# Antibody variants against a Hirschia DUF1203 domain-containing protein

Target, the DUF1203 domain-containing protein from Hirschia: MSFQFHALSPEPFKHLFSLSDEDLMAHKAVRRKATSYPGAPCRVSLEDAVQGEEVILVQHAHLPVNSPYASSHAIYVRQGVEQAKPDIGEVPQLMRGRLMSVRAFSVNHMMVNADVVVGTELEKSIAQMFSIPQVDYLHMHYAKPGCFAASVTRV

Starting antibody Fv (heavy chain H:, light chain L:, each numbered sequentially): VH: EVKLVESGGGLVKPGGSLKLSCAASGFTFSIYSMSWIRQTPEKRLEWVATIAAYLGRTYYPDSVKGRFTISKDNARNTLYLQMSSLRSGDTALYYCTRLGYPPSNSLVWGQGTTVTVSS VL: DVLMTQTPLSLPVSLGDQASISCRSSQSLVDHFDNIYLEWYLQKPGQSPKLLIYKVSNRASGVPDRFSGSGSGTDFTLKISRVEAEDLGVYYCFQSVSLSFTFGSGTKLEIK

Computed backbone of the complex, before any changes:
């Protein structure tokens, strides 16, 4: 079985970068500088912001569905970056150095399996999750802070 | 009250096309996955298509894959089934259904619309 | 695909009799969090199917307690302790443990 990672589109976030700090608060967002590299993983480019780069931290509804698992979390987005397009079978490099929470969901959005793995084991974990017939998609979270990283589909 | 109302059924020749519609009300349409299920003249229930609310992924059995397309219009609260290359074996009563989650992982059914494929 | 084998296909009864319908799946209907994806539907003449039992044994709202579901793993049973005229129709078992949803072939409950 093969898989594909999906980054977020930049379009919902583009307007945030032109807002004042006060207007950002109304959007549940805040402007920050990346203080280290790696340290601020962008969900649009699937790359860490460079040290000193200005980023937006914003609440994002990453699972806006009818489910007890409906959820939002804070995510980092970089200004002016293009949406990453990982190839089939490609795990984004920034995840390989992190502890990842792998969450498997059915077509009716119930979590049917989950695991925590080191990012270098993601290919194996993804293959195991997609061997379960009910699994429709996976969500990857950065395990330590708990925030949404990307979605993964079977191909 | 949840309501699902199908339309667009009718008589069609083999090889023809039809588009079914399902008007939904009484719930937040955009956040639910939806399916089409058909009942054959022999009273067998067969799953036909599913569209997921998240990412819009679609699923079909081999018997209709490549011929049928499910879609959702969230702005109009309408589910569609585009059928092409119809065969006599596609003759059935077509139900629109809403997918739930446990403990309500139960299908909610419309009244159905009849498709008859004959020459 | 998960094959659902339902028996009998026809079940003639007298009113007041006990009725029993079997459903066997080709694989387990339990997920990794112990959720069980087996439901029973009743289709009365001229109506759409309606949920009778969910999660093997839980009666849907308004379903009389003469209906009971049981089973585990791959073998499931629906029982009606005392058949009434309103119970007549076609009974279907249903699984959603895979993305390819499947139904049993149906059991027609009818008067002798």
């Amino acid at each position: 079985m093969s898989f594909q990672f999906h980054a977020l589109s930049p379009e919902p976030f583009k307007h945030l970068f032109s807002l004042s700090d006060e207007d950002l608060m109304a959007h549940k967002a805040v402007r920050r500088k990346a203080t280290s590299y790696p340290g601020a993983p962008c969900r649009v480019s699937l790359e860490d912001a460079v040290q000193g780069e200005e980023v937006i931290l914003v609440q994002h509804a990453h699972l806006p569905v009818n489910s007890p698992y409906a959820s939002s979390h804070a995510i980092y987005v970089r200004q002016g970056v293009e949406q990453a397009k990982p190839d089939i079978g490609e795990v984004p490099q920034l995840m390989r150095g992190r502890l990842m929470s792998v969450r498997a969901f059915s077509v009716n959005h119930m979590m049917v399996n989950a695991d925590v793995v080191v990012g270098t084991e993601l290919e194996k974990s993804i293959a195991q999750m997609f061997s379960i017939p009910q699994v429709d998609y996976l969500h990857m979270h950065y395990a330590k802070p708990g925030c949404f990283a990307a979605s993964v589909t079977r191909v | 009250e949840v309501k699902l109302v199908e339309s667009g059924g009718g008589l069609v020749k083999p090889g023809g096309s039809l588009k079914l519609s399902c008007a939904a009300s009484g719930f937040t349409f955009s956040i639910y996955s939806m399916s089409w299920i058909r009942q054959t003249p022999e009273k067998r229930l067969e799953w036909v298509a599913t569209i997921a609310a998240y990412l819009g992924r679609t699923y079909y059995p081999d018997s209709v894959k490549g011929r049928f397309t499910i879609s959702k219009d969230n702005a109009r609260n309408t589910l569609y089934l585009q059928m092409s290359s119809l065969r006599s074996g596609d003759t059935a009563l077509y139900y629109c259904t809403r997918l739930g989650y446990p403990p309500s992982n139960s299908l909610v059914w419309g009244q159905g619309t009849t498709v008859t494929v004959s020459s | 695909d998960v094959l659902m084998t339902q028996t009998p296909l026809s079940l003639p009864v007298s009113l007041g009799d006990q009725a029993s319908i079997s459903c066997r799946s080709s694989q387990s209907l339990v997920d990794h969090f112990d959720n069980i994806y087996l439901e029973w539907y009743l289709q009365k003449p001229g109506q759409s199917p309606k949920l009778l039992i969910y999660k093997v044994s839980n009666r849907a709202s308004g379903v009389p307690d003469r209906f009971s579901g049981s089973g585990s793993g791959t073998d499931f049973t629906l029982k009606i302790s005392r058949v009434e005229a309103e119970d007549l129709g076609v009974y279907y078992c249903f699984q959603s443990v895979s993305l390819s949803f499947t139904f049993g072939s149906g059991t027609k409950l009818e008067i002798k």

Every structure and binding effect here was computed, with a model scoring the interface, and none was measured.

## Variant 1

Mutating L:histidine 32 to asparagine and L:serine 98 to leucine was computed to be strongly unfavorable. L:His32 had rested against target Asn113 and Ile132, while L:Ser98 had only grazed Pro133 and Gln134. The model could not place the mutant reliably, leaving no contacts to explain the drop. The starting design remained the baseline.

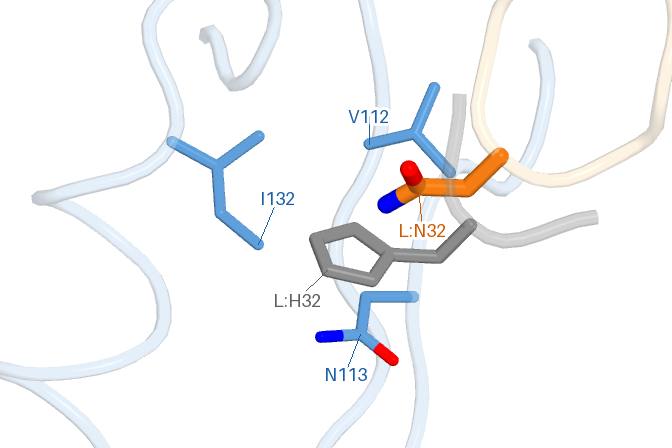
L:histidine 32 to asparagine near target Val112, Asn113 and Ile132, with the old side chain gray, the new one orange and the target blue. Dashes in these pictures mark polar contacts in a single prediction; a bond that most other predictions lack is treated as absent in the text.

## Variant 2

With H:serine 33 to aspartate and H:tyrosine 54 to histidine, the antibody was predicted to bind more tightly. H:Asp33 gave up serine's hydrogen bond to the target's Val107 backbone, but kept the one to His109 and now also packed against that residue. A carboxylate is a plausible partner for a histidine ring.

The smaller H:His54 still lay against target Leu63, Pro64 and Tyr137 and hydrogen-bonded to His139, though it lost His62 and Val65. Either mutation could have supplied the gain, and both entered the baseline.

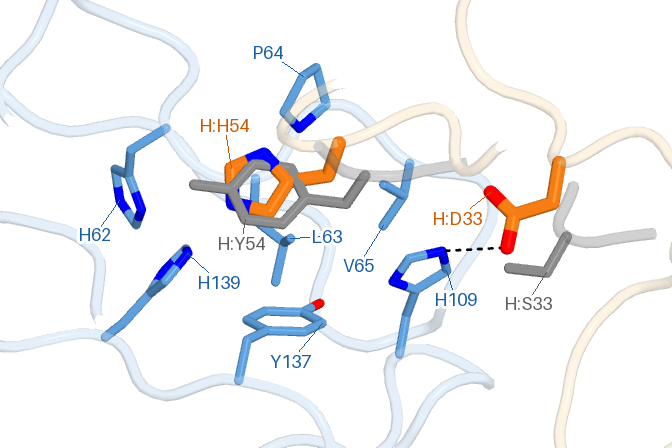
H:serine 33 to aspartate and H:tyrosine 54 to histidine, with target residues including His109, Tyr137 and His139.

## Variant 3

H:tyrosine 32 to leucine, paired with L:valine 97 to alanine, was far inferior by the score. H:Tyr32 had packed on target Asn66, and L:Val97 had just brushed Gln134. Losing the flat aromatic surface may have mattered, but no dependable pose emerged and the mutations were not separated. Neither was kept.

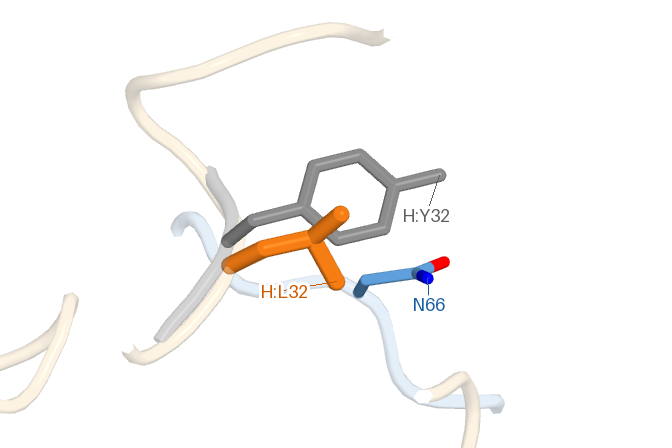
H:tyrosine 32 to leucine beside target Asn66.

## Variant 4

The predicted effect of L:histidine 32 to asparagine with L:phenylalanine 33 to asparagine was positive. In the baseline, L:His32 had made only glancing contacts, and L:Phe33 had lain on target Met111 and Val112. Now L:Asn32 hydrogen-bonded through its backbone to Gln134, and L:Asn33 bonded to the Met111 backbone.

Exposed backbone offers polar partners even where the side chains are greasy, which may explain why small amides suited this patch. Both were kept, so the asparagine from variant 1 was acceptable in different company.

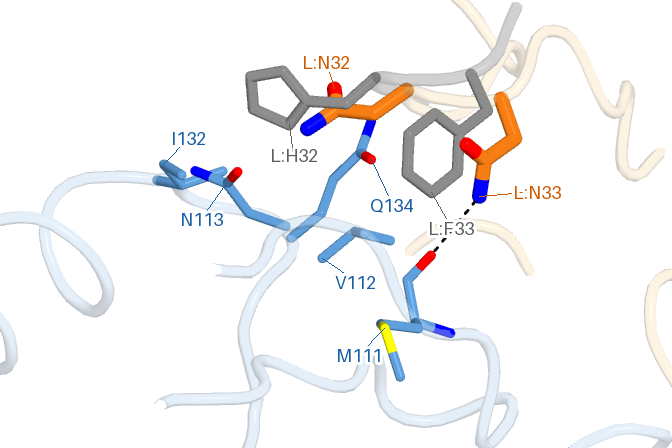
L:histidine 32 and L:phenylalanine 33, each to asparagine, near target Met111, Val112 and Gln134.

## Variant 5

Combining H:tyrosine 59 to methionine with L:asparagine 35 to arginine made binding less likely, by the model. Methionine packed on target Val107 but had no hydroxyl to replace tyrosine's hydrogen bond to Asp136. L:Arg35 found no stable partner where asparagine had grazed Met110, and L:Val30 lost a backbone bond to Gln134. The lost polar contacts were a plausible cause, and the pair was dropped.

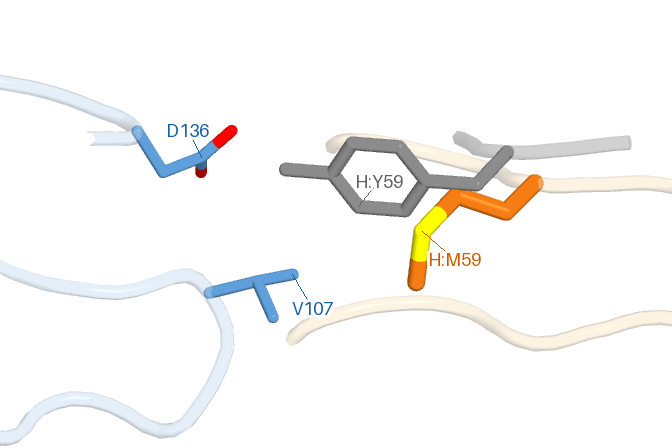
H:tyrosine 59 to methionine, with target Val107 and Asp136.

## Variant 6

L:valine 97 to leucine together with L:leucine 99 to valine was superior by the score and became the baseline. The longer L:Leu97 skimmed target Val107 and Gln134 as well as Asn108, while L:Val99 preserved the hydrophobic packing on Val107. Redistributing bulk may have helped the loop fit, but the contacts changed too little to say.

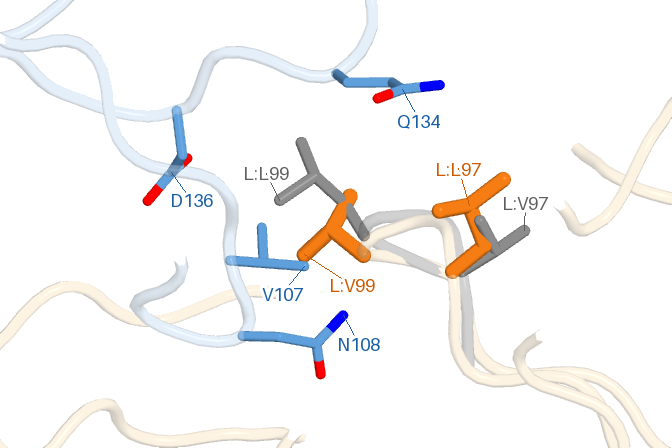
L:valine 97 to leucine and L:leucine 99 to valine near target Val107, Asn108, Gln134 and Asp136.

## Variant 7

After mutation of H:asparagine 105 to phenylalanine, the antibody was predicted to bind more weakly. An amide hydrogen bond to target Asn108 gave way to simple packing. The bonds from L:Asn32 to Gln134 and L:Asn33 to Met111 also vanished, suggesting that the ring both removed a polar partner and disturbed the wider fit. H:Asn105 stayed.

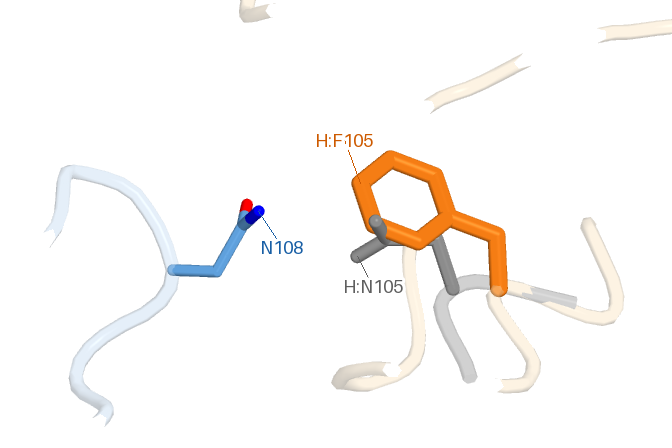
H:asparagine 105 to phenylalanine beside target Asn108.

## Variant 8

H:alanine 52 to glutamate was computed to be unfavorable and was discarded. Both side chains only grazed target His109, so the added charge earned no salt bridge. Nearby, H:Leu55 lost Tyr137 and Ser151, H:Tyr59 stopped packing on Asp136, and H:Arg57 gained a bond to the Asp136 backbone. Glutamate was perhaps too long, or too close in charge to H:Asp33.

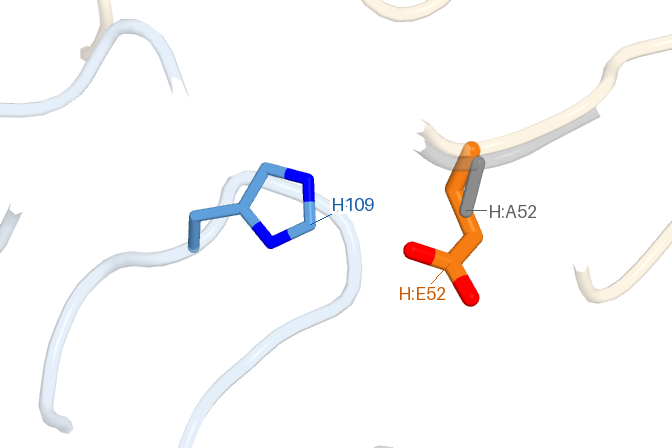
H:alanine 52 to glutamate near target His109.

## Variant 9

For H:histidine 54 to methionine plus H:tyrosine 101 to histidine, the predicted effect was strongly negative. H:Met54 still packed on target Leu63, Tyr137 and His139, but lost Val65 and the hydrogen bond to His139. The smaller ring of H:His101 covered Asn66 and Pro68 but no longer Ser67. Weakening both aromatic contacts at once may explain the large drop. The baseline stood.

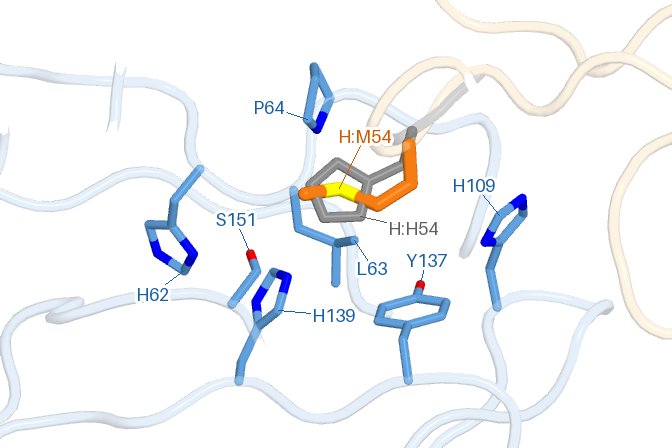
H:histidine 54 to methionine, with target residues including Leu63, Tyr137 and His139.

## Variant 10

Changing L:aspartate 31 to glutamine was inferior by the score. Aspartate had scarcely reached target Gln134, whereas glutamine packed on Val112. However, the neighboring L:Asn32 and L:Asn33 lost their bonds to Gln134 and Met111. The aspartate, which was retained, may have helped shape the loop for those bonds.

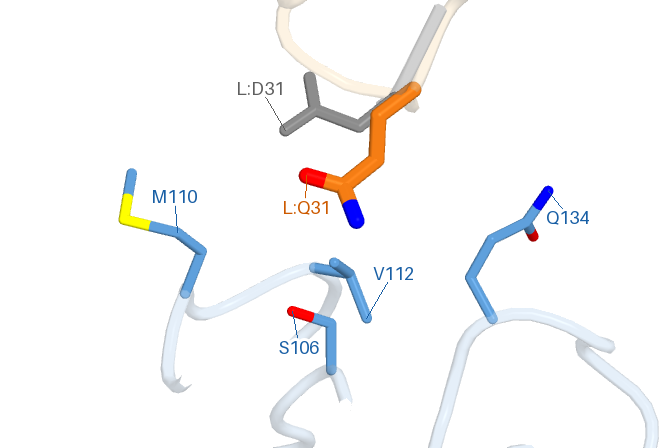
L:aspartate 31 to glutamine near target Ser106, Met110, Val112 and Gln134.

## Variant 11

On its own, L:serine 98 to leucine made the antibody more likely to bind, by the model, and joined the baseline. Serine had only brushed target Val107, while leucine packed on Gln134. L:Leu97 also settled against Gln134 and L:Phe101 against Val107, suggesting a snugger loop overall.

This mutation had been part of the poorly scoring variant 1. Its partner or the earlier background may have made the difference.

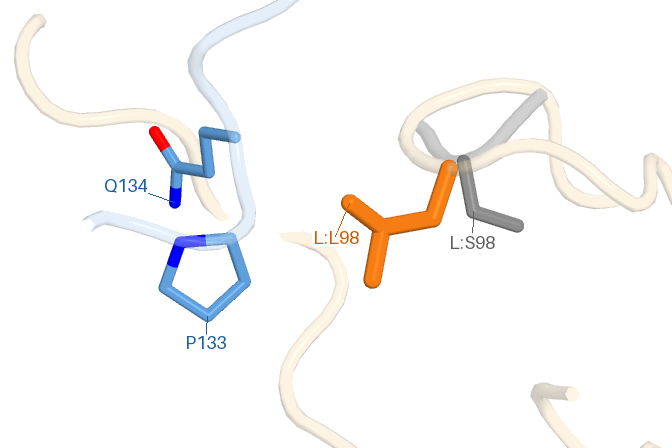
L:serine 98 to leucine beside target Pro133 and Gln134.

## Variant 12

Weaker binding was predicted for H:arginine 57 to tyrosine with H:tyrosine 101 to phenylalanine. H:Tyr57 kept contact with target Thr153, added Tyr137 and hydrogen-bonded to Ser151, but forfeited arginine's salt bridge to Asp136. H:Phe101 covered Asn66, Ser67 and Pro68 as tyrosine had. Losing the charge pair seemed the likelier cause, though the missing hydroxyl at H:101 could not be excluded. Neither was carried forward.

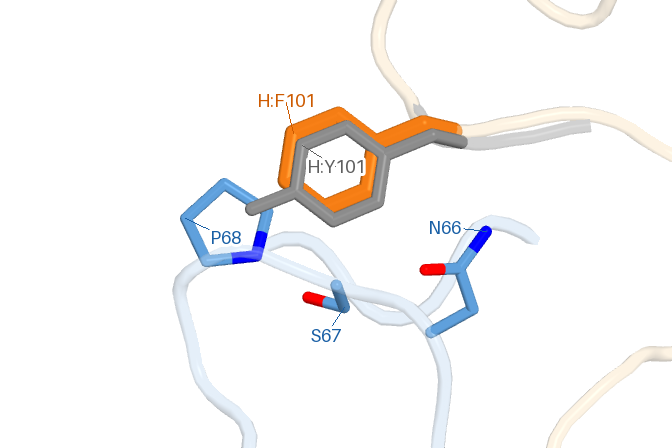
H:tyrosine 101 to phenylalanine against target Asn66, Ser67 and Pro68.

## Variant 13

H:alanine 52 to serine was computed to be favorable and was adopted. Like alanine, serine made only marginal contact with target His109. H:Leu55 moved from Tyr137 and Ser151 to His6, and H:His54 lost Leu63. These shifts did not clearly explain the gain, although a small hydroxyl may have suited the loop better than the bulky glutamate had.

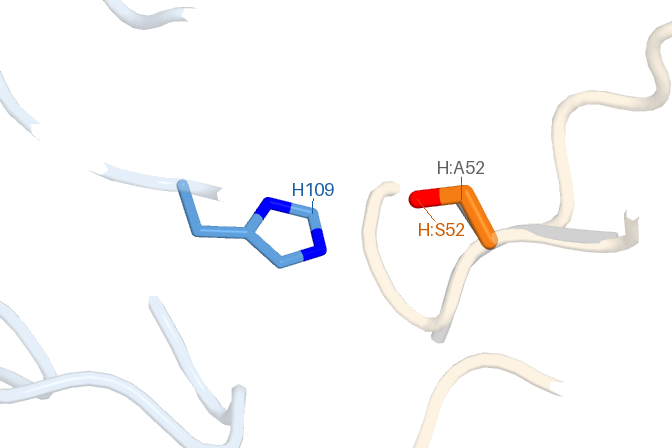
H:alanine 52 to serine near target His109.

## Variant 14

H:serine 52 to threonine with L:asparagine 32 to serine had a negative predicted effect, and both were rejected. H:Thr52 still only grazed target His109, while H:Leu55 returned from His6 to Tyr137 and Ser151, and H:Tyr59 lost its packing on Asp136. L:Ser32 kept asparagine's packing and hydrogen bond with Val112 but lost the backbone bond to Gln134. Either that loss or threonine's extra methyl could have been responsible.

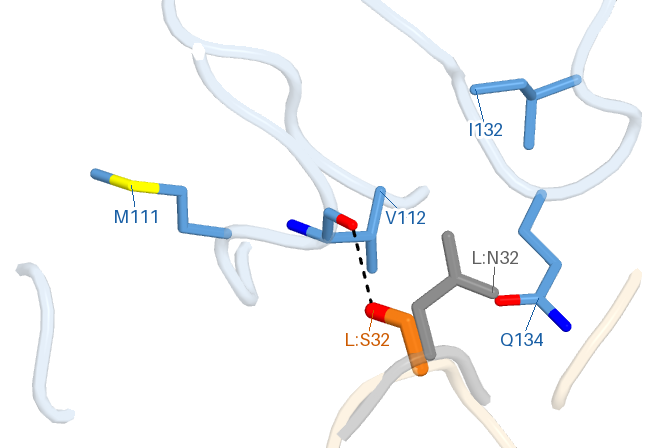
L:asparagine 32 to serine near target Met111, Val112, Ile132 and Gln134.

## What this target wants

The best design was variant 13, predicted to bind far more tightly than the start, with a confidently modelled interface. It carried H:Asp33, H:Ser52, H:His54, L:Asn32, L:Asn33, L:Leu97, L:Leu98 and L:Val99.

Its sequence: VH: EVKLVESGGGLVKPGGSLKLSCAASGFTFSIYDMSWIRQTPEKRLEWVATISAHLGRTYYPDSVKGRFTISKDNARNTLYLQMSSLRSGDTALYYCTRLGYPPSNSLVWGQGTTVTVSS VL: DVLMTQTPLSLPVSLGDQASISCRSSQSLVDNNDNIYLEWYLQKPGQSPKLLIYKVSNRASGVPDRFSGSGSGTDFTLKISRVEAEDLGVYYCFQSLLVSFTFGSGTKLEIK

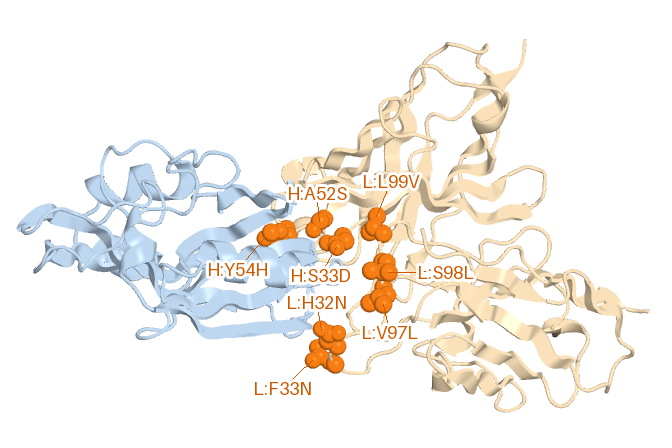
The whole final complex, target pale blue and antibody pale orange, with side chains that differ from the start as orange spheres.

On the heavy chain, the predictions favored aromatic rings at H:32 and H:101 against the target's Asn66 to Pro68 loop, alongside H:Ile31's backbone bond to Asn66. They also favored polar partners for polar target residues: H:Asp33 for His109, H:His54 for His139, H:Tyr59 for Asp136 and H:Asn105 for Asn108. A small side chain did best at H:52. Arginine remained preferred at H:57, though in the final model it only packed on Thr153.

On the light chain, they favored asparagines at L:32 and L:33, supported by L:Asp31, for hydrogen bonds to the target's Met111 and Val112 backbone and to Gln134. Aliphatic side chains at L:97 to L:99 suited the patch around target Val107 and Gln134.

The predictions argued against bulk or charge at H:52, against trading the heavy chain's hydrogen bonds for packing alone, and against disturbing the bonds from L:32 and L:33. Several preferences rested on paired mutations, so they are best read as applying to this background.